# Reading a Basic Helical Face: An Antibody Fv on Ribosomal Protein uL22

## The starting design and how it sat

The target was the bacterial large ribosomal subunit protein uL22, and the binder was an antibody Fv with one heavy-chain and one light-chain variable domain. Every structure and every change in binding described here was computed by a model; none was observed in an experiment. Residues are numbered sequentially along each chain as shown, not by an antibody scheme.

Target sequence, uL22: MEAICRARYLKISQKKMIRFINVVRGRRLDLVLEYLDTLPHKGAKYLAKALRSAYANLVNNKGSKAKMSEVFVKDIAVNQAFSLKRVMPRARGSADIIRRRFCSLYVVVSDELNSVKG

Starting heavy and light chains: VH: EVQLVQSGAEVKKPGSSVKVSCKASGGSFRIHAHSWVRQAPGQGLEWMGGYLLILETINYAQKFQGRVTITADESTSTAYMELSSLRSEDTAVYYCAREDYGDPDDPDDVFRGLGYWGQGTLVTVSS VL: DIQMTQSPSSLSASVGDRVTITCRASQSINKALNWYQQKPGKAPKLLIYDADDLQSGVPSRFSGSGSGTDFTLTISSLQPEDFATYYCQQAYSTVLTFGQGTKLEIK

Predicted complex (target, then binder):
Amino acid sequence: MEAICRARYLKISQKKMIRFINVVRGRRLDLVLEYLDTLPHKGAKYLAKALRSAYANLVNNKGSKAKMSEVFVKDIAVNQAFSLKRVMPRARGSADIIRRRFCSLYVVVSDELNSVKG
Amino acid sequence: EVQLVQSGAEVKKPGSSVKVSCKASGGSFRIHAHSWVRQAPGQGLEWMGGYLLILETINYAQKFQGRVTITADESTSTAYMELSSLRSEDTAVYYCAREDYGDPDDPDDVFRGLGYWGQGTLVTVSS
Amino acid sequence: DIQMTQSPSSLSASVGDRVTITCRASQSINKALNWYQQKPGKAPKLLIYDADDLQSGVPSRFSGSGSGTDFTLTISSLQPEDFATYYCQQAYSTVLTFGQGTKLEIK
Repeated sequence: MEAICRARYLKISQKKMIRFINVVRGRRLDLVLEYLDTLPHKGAKYLAKALRSAYANLVNNKGSKAKMSEVFVKDIAVNQAFSLKRVMPRARGSADIIRRRFCSLYVVVSDELNSVKG
Repeated sequence: EVQLVQSGAEVKKPGSSVKVSCKASGGSFRIHAHSWVRQAPGQGLEWMGGYLLILETINYAQKFQGRVTITADESTSTAYMELSSLRSEDTAVYYCAREDYGDPDDPDDVFRGLGYWGQGTLVTVSS
Repeated sequence: DIQMTQSPSSLSASVGDRVTITCRASQSINKALNWYQQKPGKAPKLLIYDADDLQSGVPSRFSGSGSGTDFTLTISSLQPEDFATYYCQQAYSTVLTFGQGTKLEIK
């Protein structure tokens, strides 16, 4: 069985998210979550939340009996979403432009040992 | 303060093995990626292999696959690199190194490269 | 393993010069490229990570650029302490690789 989670409008750039993805893809879910929970990075927190949601879907909606130690991170994809230019008003009518970057995250967990991304 | 302290220099005969140790202090041993990198005299850096203990992962460069073995003792925060079937071209300085995962107070920071290095261990293989 | 090729192998330059060193990957590595400086008898020092981000304590005269397969390290105004060997290193794969190095010598 496998289950997914989609997370949209994450307040982090694709560049920053990709570094976590390449380390954890294909690994056991219990180890991955333990690892991500020790990291202070915003990307690690977003990824851990998405993976937990996918595991909850695997157990509650797909009916898997697998423990996290029997579940693997089958795939992770991240795409640059849109970016917003935020105007910060300054005195005397001038303004600064601040760029906010967002990404979307797609995770797949599986209770099967085979990795699809080879 | 992160410190990596390596075992002392060794002189070895061809065909033997060497085991270099690297004791880590001043940080979490289990959650950081560590690497072994060597440098022959007058030559460039060669990555030999690395490990991330919390994920139970070990990776080796293709060149060293089958000759290098990386192990770790979490209770002493010490990693070991063993290189077998030594040849004269294995004469080099062997470094351990650890990743820098950035400023823990900046949630927008990312993994950085190898920010912490041991002092190096000279291994001489006499012909 | 991903191959990393640096150019040039060596160069001579004077204090105050602008210096550019290039690095090419055998496949796309996105921005997962680091630069190191090494002086004789010393361990390497991380300068730049993720192609263009400066490590803490590295002077602003150092900059990096590139994405995909082609990357550059630039020193905008060379200082006496910058004469060293520079290495690129990909961090895209879990199997890391270094370039062969570029020796920067005083003219």

The modelled site was made of helical segments joined by short loops. It was rich in positive charge, with target Lys15, Lys16, Arg19, Arg27, Arg28 and Lys42, and Glu34 was its only acid. Greasy and aromatic residues lay among these charges, including Val23, Leu31 and Tyr35.

The heavy chain covered most of this surface. Its second loop set Leu52, Ile54 and Leu55 against Tyr35 and its neighbors, while heavy-chain Arg30 formed a salt bridge with Glu34. In the third loop, Tyr101 rested on Leu39, Pro40 and His41, Asp108 paired with Lys42, Val110 lay against Lys16, and Phe111 covered Arg19, Phe20 and Leu39. The light chain reached the basic end of the site, where its Asp50 contacted Lys15 and formed a salt bridge with Arg19.

## The light chain beside Lys15 and Arg19

Round 1 made the edits light-chain Asp50→Glu/Ala91→Ser. The pair was strongly favored by the calculation and became the baseline. Asp50 had contacted Lys15 and paired with Arg19; Glu50 kept only a slight contact with Arg19. Residue 91 touched Arg19 lightly both before and after. Meanwhile, heavy-chain Glu99 gained a salt bridge with Arg19. That new pairing of opposite charges may have helped, but it hardly accounts for so large a gain, and the two edits cannot be credited separately.

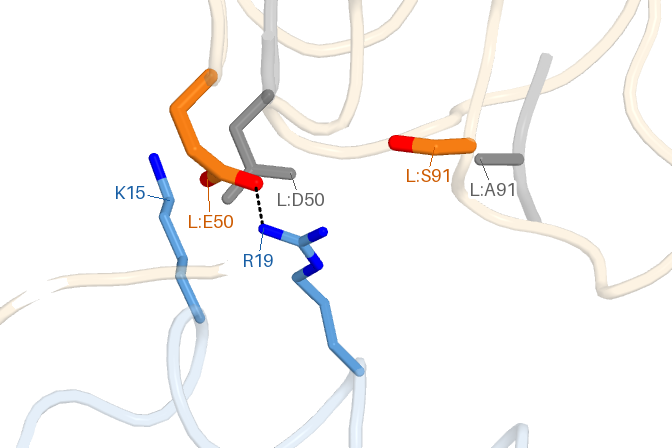
Light-chain Asp50→Glu/Ala91→Ser near target Lys15 and Arg19, with old side chains in gray, new ones in orange and target residues in blue. Each close-up shows one of several predicted models, with close polar atoms joined by dashes; the text follows the consensus of the predictions, so the two can differ.

## The third heavy-chain loop, from His41 to Lys16

Round 2 made the edit heavy-chain Tyr101→Arg. It was predicted to bind worse, so the baseline stood. Tyr101 had packed on Pro40 and His41, and its backbone hydrogen-bonded to His41. Arg101 instead hydrogen-bonded to Thr38 and packed on Leu39. Heavy-chain Glu99 lost its salt bridge with Arg19, and contacts from Asp108 and Val110 to Lys16 also disappeared. A likely reason is that arginine could not replace the aromatic surface tyrosine had offered to Pro40 and His41.

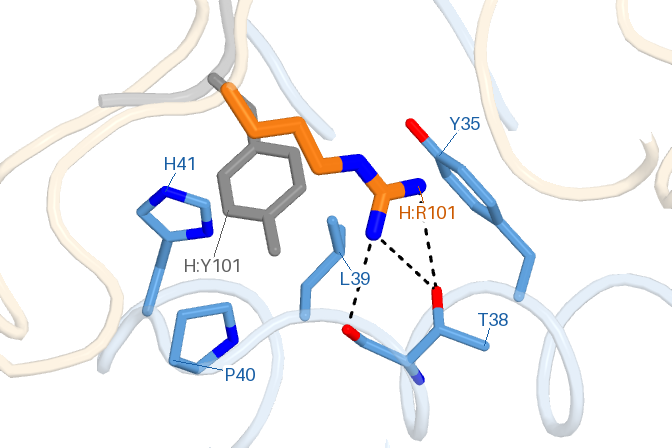
Heavy-chain Tyr101→Arg, shown with target Tyr35, Thr38, Leu39, Pro40 and His41.

Round 3 combined heavy-chain Ile31→His/Val110→Gln. The score put this pair below the baseline, which was kept. His31 still packed on Thr38, as Ile31 had, and Gln110 still packed on Lys16, as Val110 had. The one recorded loss was the contact between heavy-chain Tyr101 and Pro40. These contacts do not show which edit did the harm.

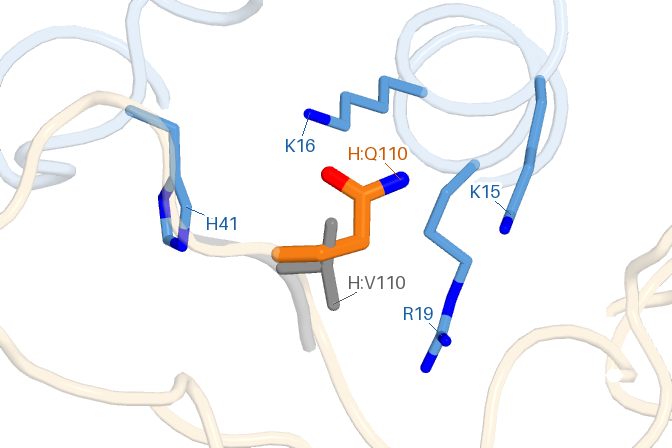
Heavy-chain Val110→Gln, shown with target Lys15, Lys16, Arg19 and His41.

Round 4 returned to the same position with heavy-chain Val110→Gly. This edit was superior by the score and was carried forward as the new baseline. Val110 had packed on Lys16, whereas Gly110 made only slight contact with Lys16 and His41. Light-chain Glu50 gained a salt bridge with Lys16 and a backbone hydrogen bond to Lys15, and light-chain Asp53 also paired with Lys16. The backbone hydrogen bond from heavy-chain Asp108 to Lys16 was lost. The benefit may have come from removing a greasy side chain from beside a charged lysine.

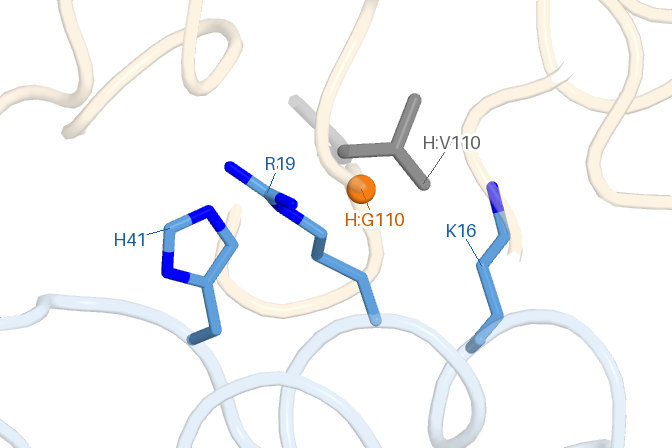
Heavy-chain Val110→Gly, shown with target Lys16, Arg19 and His41.

Round 5 made the edits heavy-chain Glu56→Val/Gly110→Ser. The calculation rated the result about level with the baseline, which stayed in place. Glu56 had packed on Leu31, and Val56 only grazed it. Ser110 packed on Lys16, and the Asp108 backbone hydrogen bond to Lys16 returned, but both light-chain salt bridges with Lys16 were lost. Gains and losses around Lys16 may have offset each other, although the separate effect of each edit remains unknown.

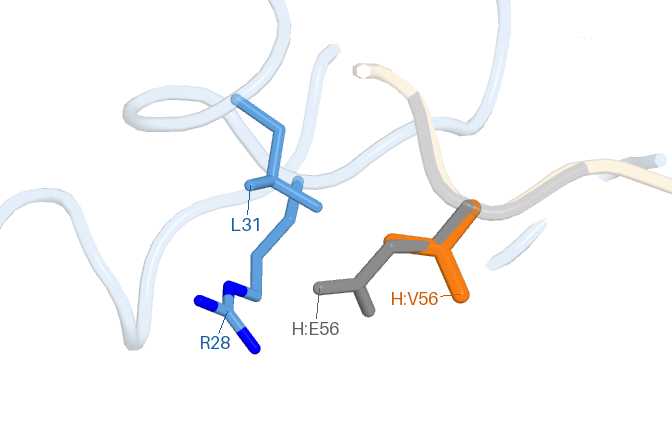
Heavy-chain Glu56→Val, shown with target Arg28 and Leu31.

## The second heavy-chain loop, and residue 110 again

Round 6 made the edit heavy-chain Ile54→Leu. It was disfavored by the calculation, and the baseline was unchanged. Both side chains packed on Glu34 and Tyr35, so the listed contacts do not explain the drop. Leucine has the same size and greasiness as isoleucine but branches at a different point, so a poorer fit is a reasonable guess.

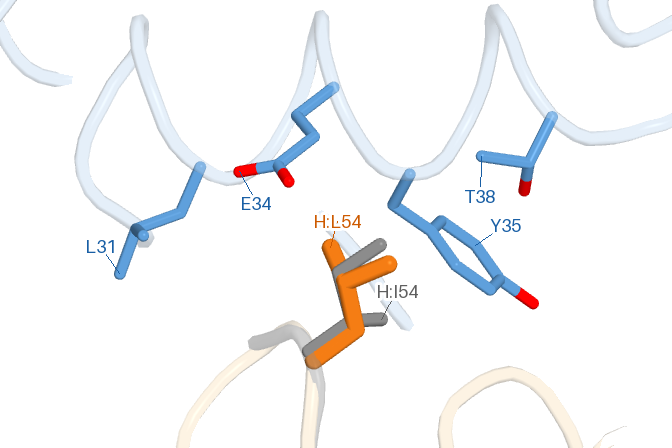
Heavy-chain Ile54→Leu, shown with target Leu31, Glu34, Tyr35 and Thr38.

Round 7 paired heavy-chain Thr57→Ile/Gly110→Pro. The design was predicted to bind much worse, and the baseline was retained. Ile57 packed on Arg27 just as Thr57 had, while Pro110 packed on Lys16. Heavy-chain Tyr101 lost its backbone hydrogen bond to His41, and light-chain Asn30 lost its contacts with Gln14 and Ile18. Proline restricts a backbone far more than glycine does, which may have disturbed the loop, but the edits were not separated.

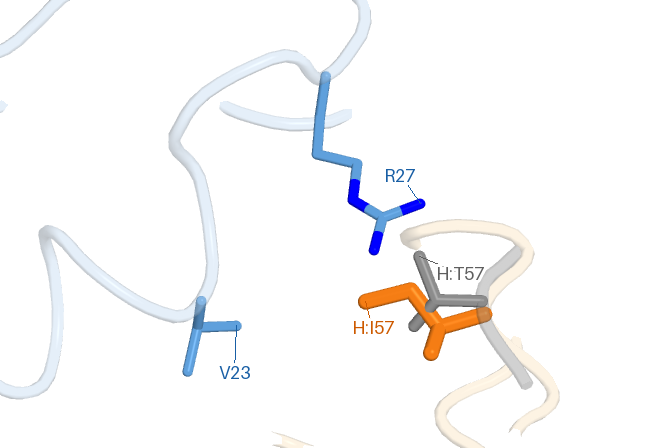
Heavy-chain Thr57→Ile, shown with target Val23 and Arg27.

Round 8 joined heavy-chain Gly110→Leu to light-chain Ser93→Asp. Together they were far inferior by the score, leaving the baseline as it was. Leu110 packed on Lys16, but the light-chain salt bridges from Glu50 and Asp53 to Lys16 vanished, as did the hydrogen bond between light-chain Asn30 and Gln14. Residue 93 had no steady contact with the target in either form. The bulky, greasy leucine beside a charged lysine is the likelier culprit, though Asp93 cannot be cleared.

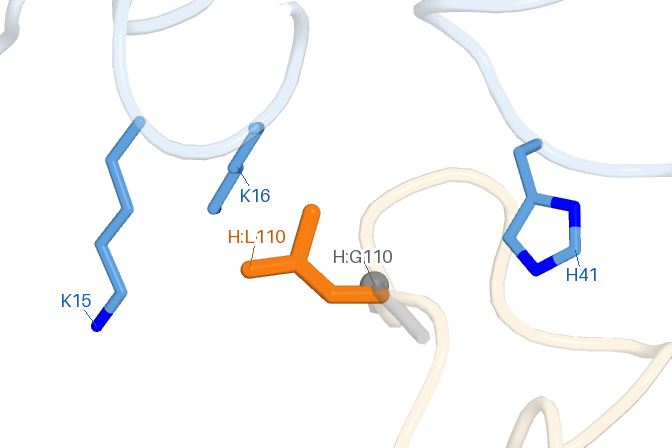
Heavy-chain Gly110→Leu, shown with target Lys15, Lys16 and His41.

Round 9 made the edit heavy-chain Gly110→Thr. By the score it neither gained nor lost appreciably, so the baseline did not change. Thr110 packed on Lys16, and its side chain hydrogen-bonded to the Lys16 backbone. The Asp108 backbone hydrogen bond to Lys16 also returned, while the salt bridges from light-chain Glu50 and Asp53 to Lys16 were lost. Threonine's polar group may have helped to balance those losses.

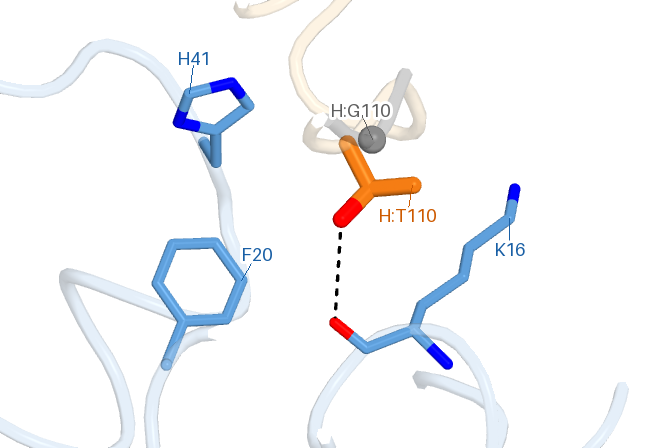
Heavy-chain Gly110→Thr, shown with target Lys16, Phe20 and His41.

Round 10 made the edit heavy-chain Ile54→Lys. It was strongly disfavored by the calculation, and the baseline remained. Lys54 still packed on Glu34 and Tyr35 and added a salt bridge with Glu34, but heavy-chain Arg30 lost its own salt bridge with that same residue. One charge pair seems to have replaced another, at the cost of a greasy side chain against Tyr35.

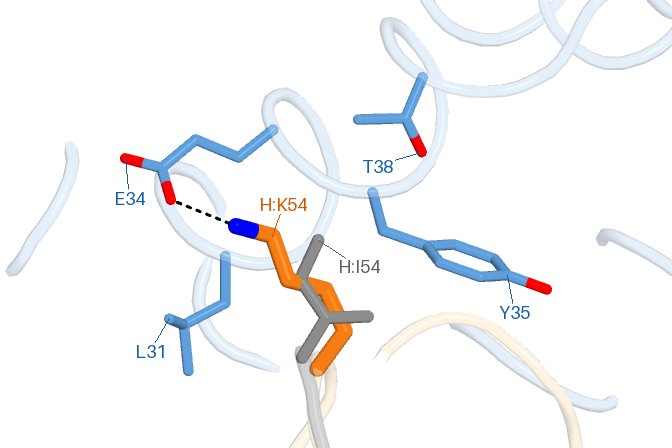
Heavy-chain Ile54→Lys, shown with target Leu31, Glu34, Tyr35 and Thr38.

Round 11 made the edit heavy-chain Gly110→Ile. The model expected much weaker binding, and the baseline was kept. Ile110 packed on Lys16, and the Asp108 backbone hydrogen bond to Lys16 came back. Against that, light-chain Asn30 lost its contacts with Gln14 and Ile18, and light-chain Glu50 lost its backbone hydrogen bond to Lys15. A greasy side chain beside charged Lys16 again looks like a poor match.

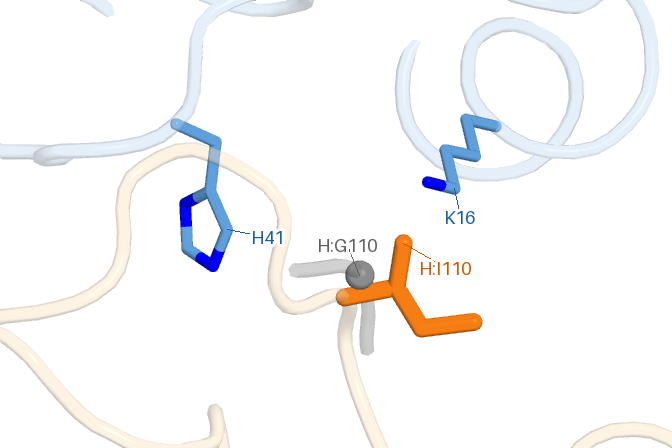
Heavy-chain Gly110→Ile, shown with target Lys16 and His41.

Round 12 made the edit heavy-chain Thr57→Phe. The predicted binding was nearly unchanged, and the baseline stayed. Like Thr57, Phe57 packed on Arg27. Heavy-chain Glu56 gained a salt bridge with Arg28, while heavy-chain Leu55 lost its contact with Val23. These changes may have cancelled, leaving no clear preference for the larger aromatic.

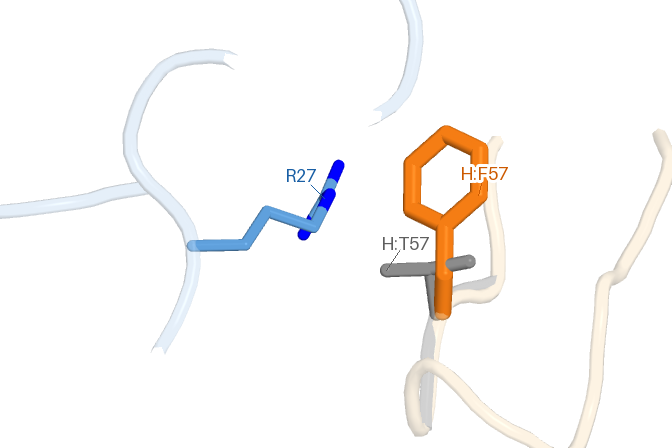
Heavy-chain Thr57→Phe, shown with target Arg27.

## Phe111 over Arg19 and Phe20

Round 13 made the edit heavy-chain Phe111→Thr. The score barely distinguished it from the baseline, which was not replaced. Phe111 had packed on Arg19, Phe20, Leu39 and His41; Thr111 kept only Phe20. In exchange, heavy-chain Tyr101 hydrogen-bonded to Tyr35, and the backbones of light-chain Ser91 and Ser93 hydrogen-bonded to Arg19. These new polar contacts may have made up for the lost aromatic surface.

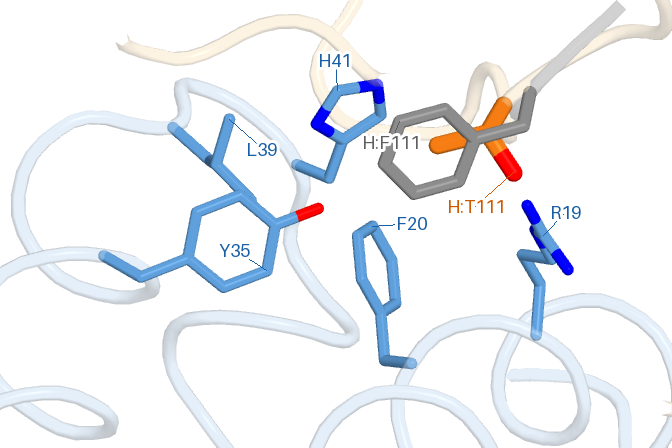
Heavy-chain Phe111→Thr, shown with target Arg19, Phe20, Tyr35, Leu39 and His41.

Round 14 combined heavy-chain Ile54→Arg/Phe111→Leu. The pair was predicted to bind far worse, and the baseline held. Arg54 packed on Glu34 and Tyr35, and its side chain hydrogen-bonded to the Glu34 backbone, but heavy-chain Arg30 lost its salt bridge with Glu34. Leu111 kept its packing on Arg19 and Phe20 but not on Leu39 or His41. Placing a charge where a greasy residue had met Tyr35 may have contributed, though the shares of the two edits are unknown.

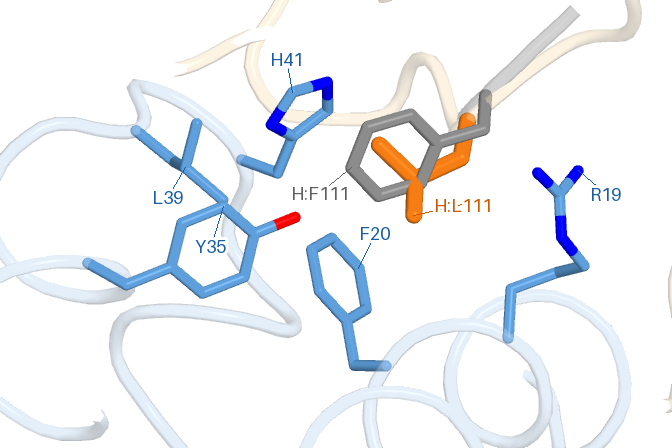
Heavy-chain Phe111→Leu, shown with target Arg19, Phe20, Tyr35, Leu39 and His41.

## The Lys42 edge and the Tyr35 contact

Round 15 made the edits heavy-chain Ala33→Leu/Pro107→Glu. The calculation gave them no clear advantage or penalty, and the baseline was unchanged. Residue 33 touched Arg19 only lightly in both forms. Glu107 preserved the backbone-to-backbone hydrogen bond with Lys42 and also packed on that lysine, yet no salt bridge was recorded. Without one, the added acid may have offered little.

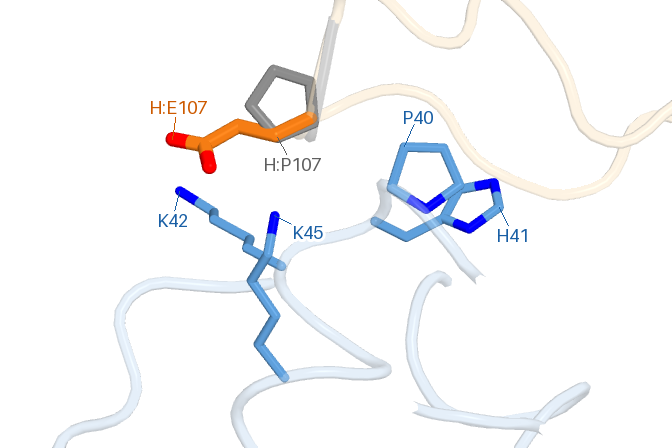
Heavy-chain Pro107→Glu, shown with target Pro40, His41, Lys42 and Lys45.

Round 16 made the edits heavy-chain Leu52→Val/Ile54→Leu. They were far inferior by the score, so the baseline stood. Val52 still packed on Tyr35, and Leu54 on Glu34 and Tyr35, but heavy-chain Leu55 lost Val23 and both light-chain salt bridges with Lys16 disappeared. Ile54→Leu alone had been less damaging, so the smaller valine probably added to the harm.

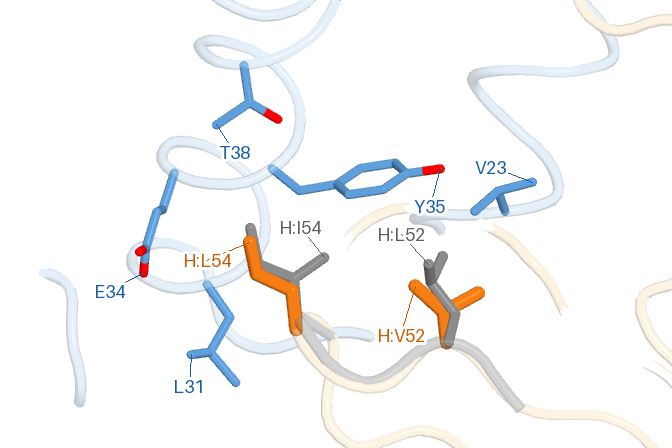
Heavy-chain Leu52→Val/Ile54→Leu, shown with target Val23, Leu31, Glu34, Tyr35 and Thr38.

## The best design and what this target wants

The best design overall was the baseline set in round 4, carrying light-chain Asp50→Glu/Ala91→Ser and heavy-chain Val110→Gly. It was predicted to bind far better than the starting design.

Best heavy and light chains: VH: EVQLVQSGAEVKKPGSSVKVSCKASGGSFRIHAHSWVRQAPGQGLEWMGGYLLILETINYAQKFQGRVTITADESTSTAYMELSSLRSEDTAVYYCAREDYGDPDDPDDGFRGLGYWGQGTLVTVSS VL: DIQMTQSPSSLSASVGDRVTITCRASQSINKALNWYQQKPGKAPKLLIYEADDLQSGVPSRFSGSGSGTDFTLTISSLQPEDFATYYCQQSYSTVLTFGQGTKLEIK

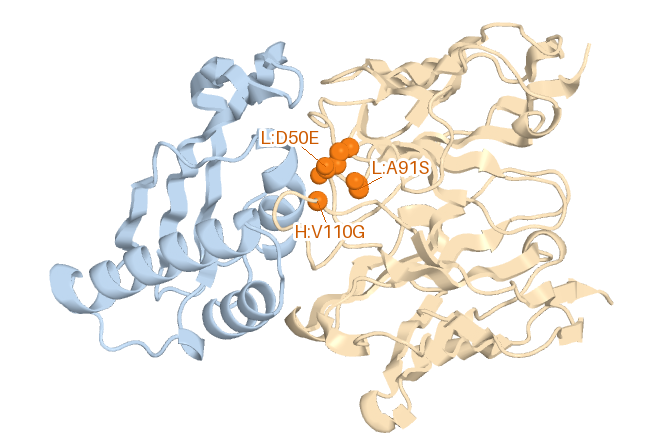
The whole complex, with the target in pale blue, the binder in pale orange and the side chains that differ from the start as orange spheres.

The predictions favor a greasy heavy-chain ridge against Tyr35. Isoleucine was the best residue tried at position 54: leucine was worse, lysine much worse, and arginine failed in a paired edit. Leucine at position 52 also looks worth keeping, though valine was tried there only alongside a change at 54.

Beside Lys16, heavy-chain position 110 favors glycine or a small polar residue. Threonine matched glycine, and serine did so in a pair. Valine was inferior to glycine, and isoleucine much inferior; leucine and proline fell far behind in paired edits. More contact with Lys16 was therefore no guide to a better score.

Tyrosine at heavy-chain position 101 is favored over arginine near Pro40 and His41. Positions 57 and 111 were more forgiving, since Thr57→Phe and Phe111→Thr changed little on their own.

The basic surface invites acidic partners, as modelled for heavy-chain Glu99 and Asp108 and for light-chain Glu50, Asp52 and Asp53. Still, losing the salt bridges to Lys16 did not always lower the score, so charge pairing is best treated as support for a good fit, not a substitute for it.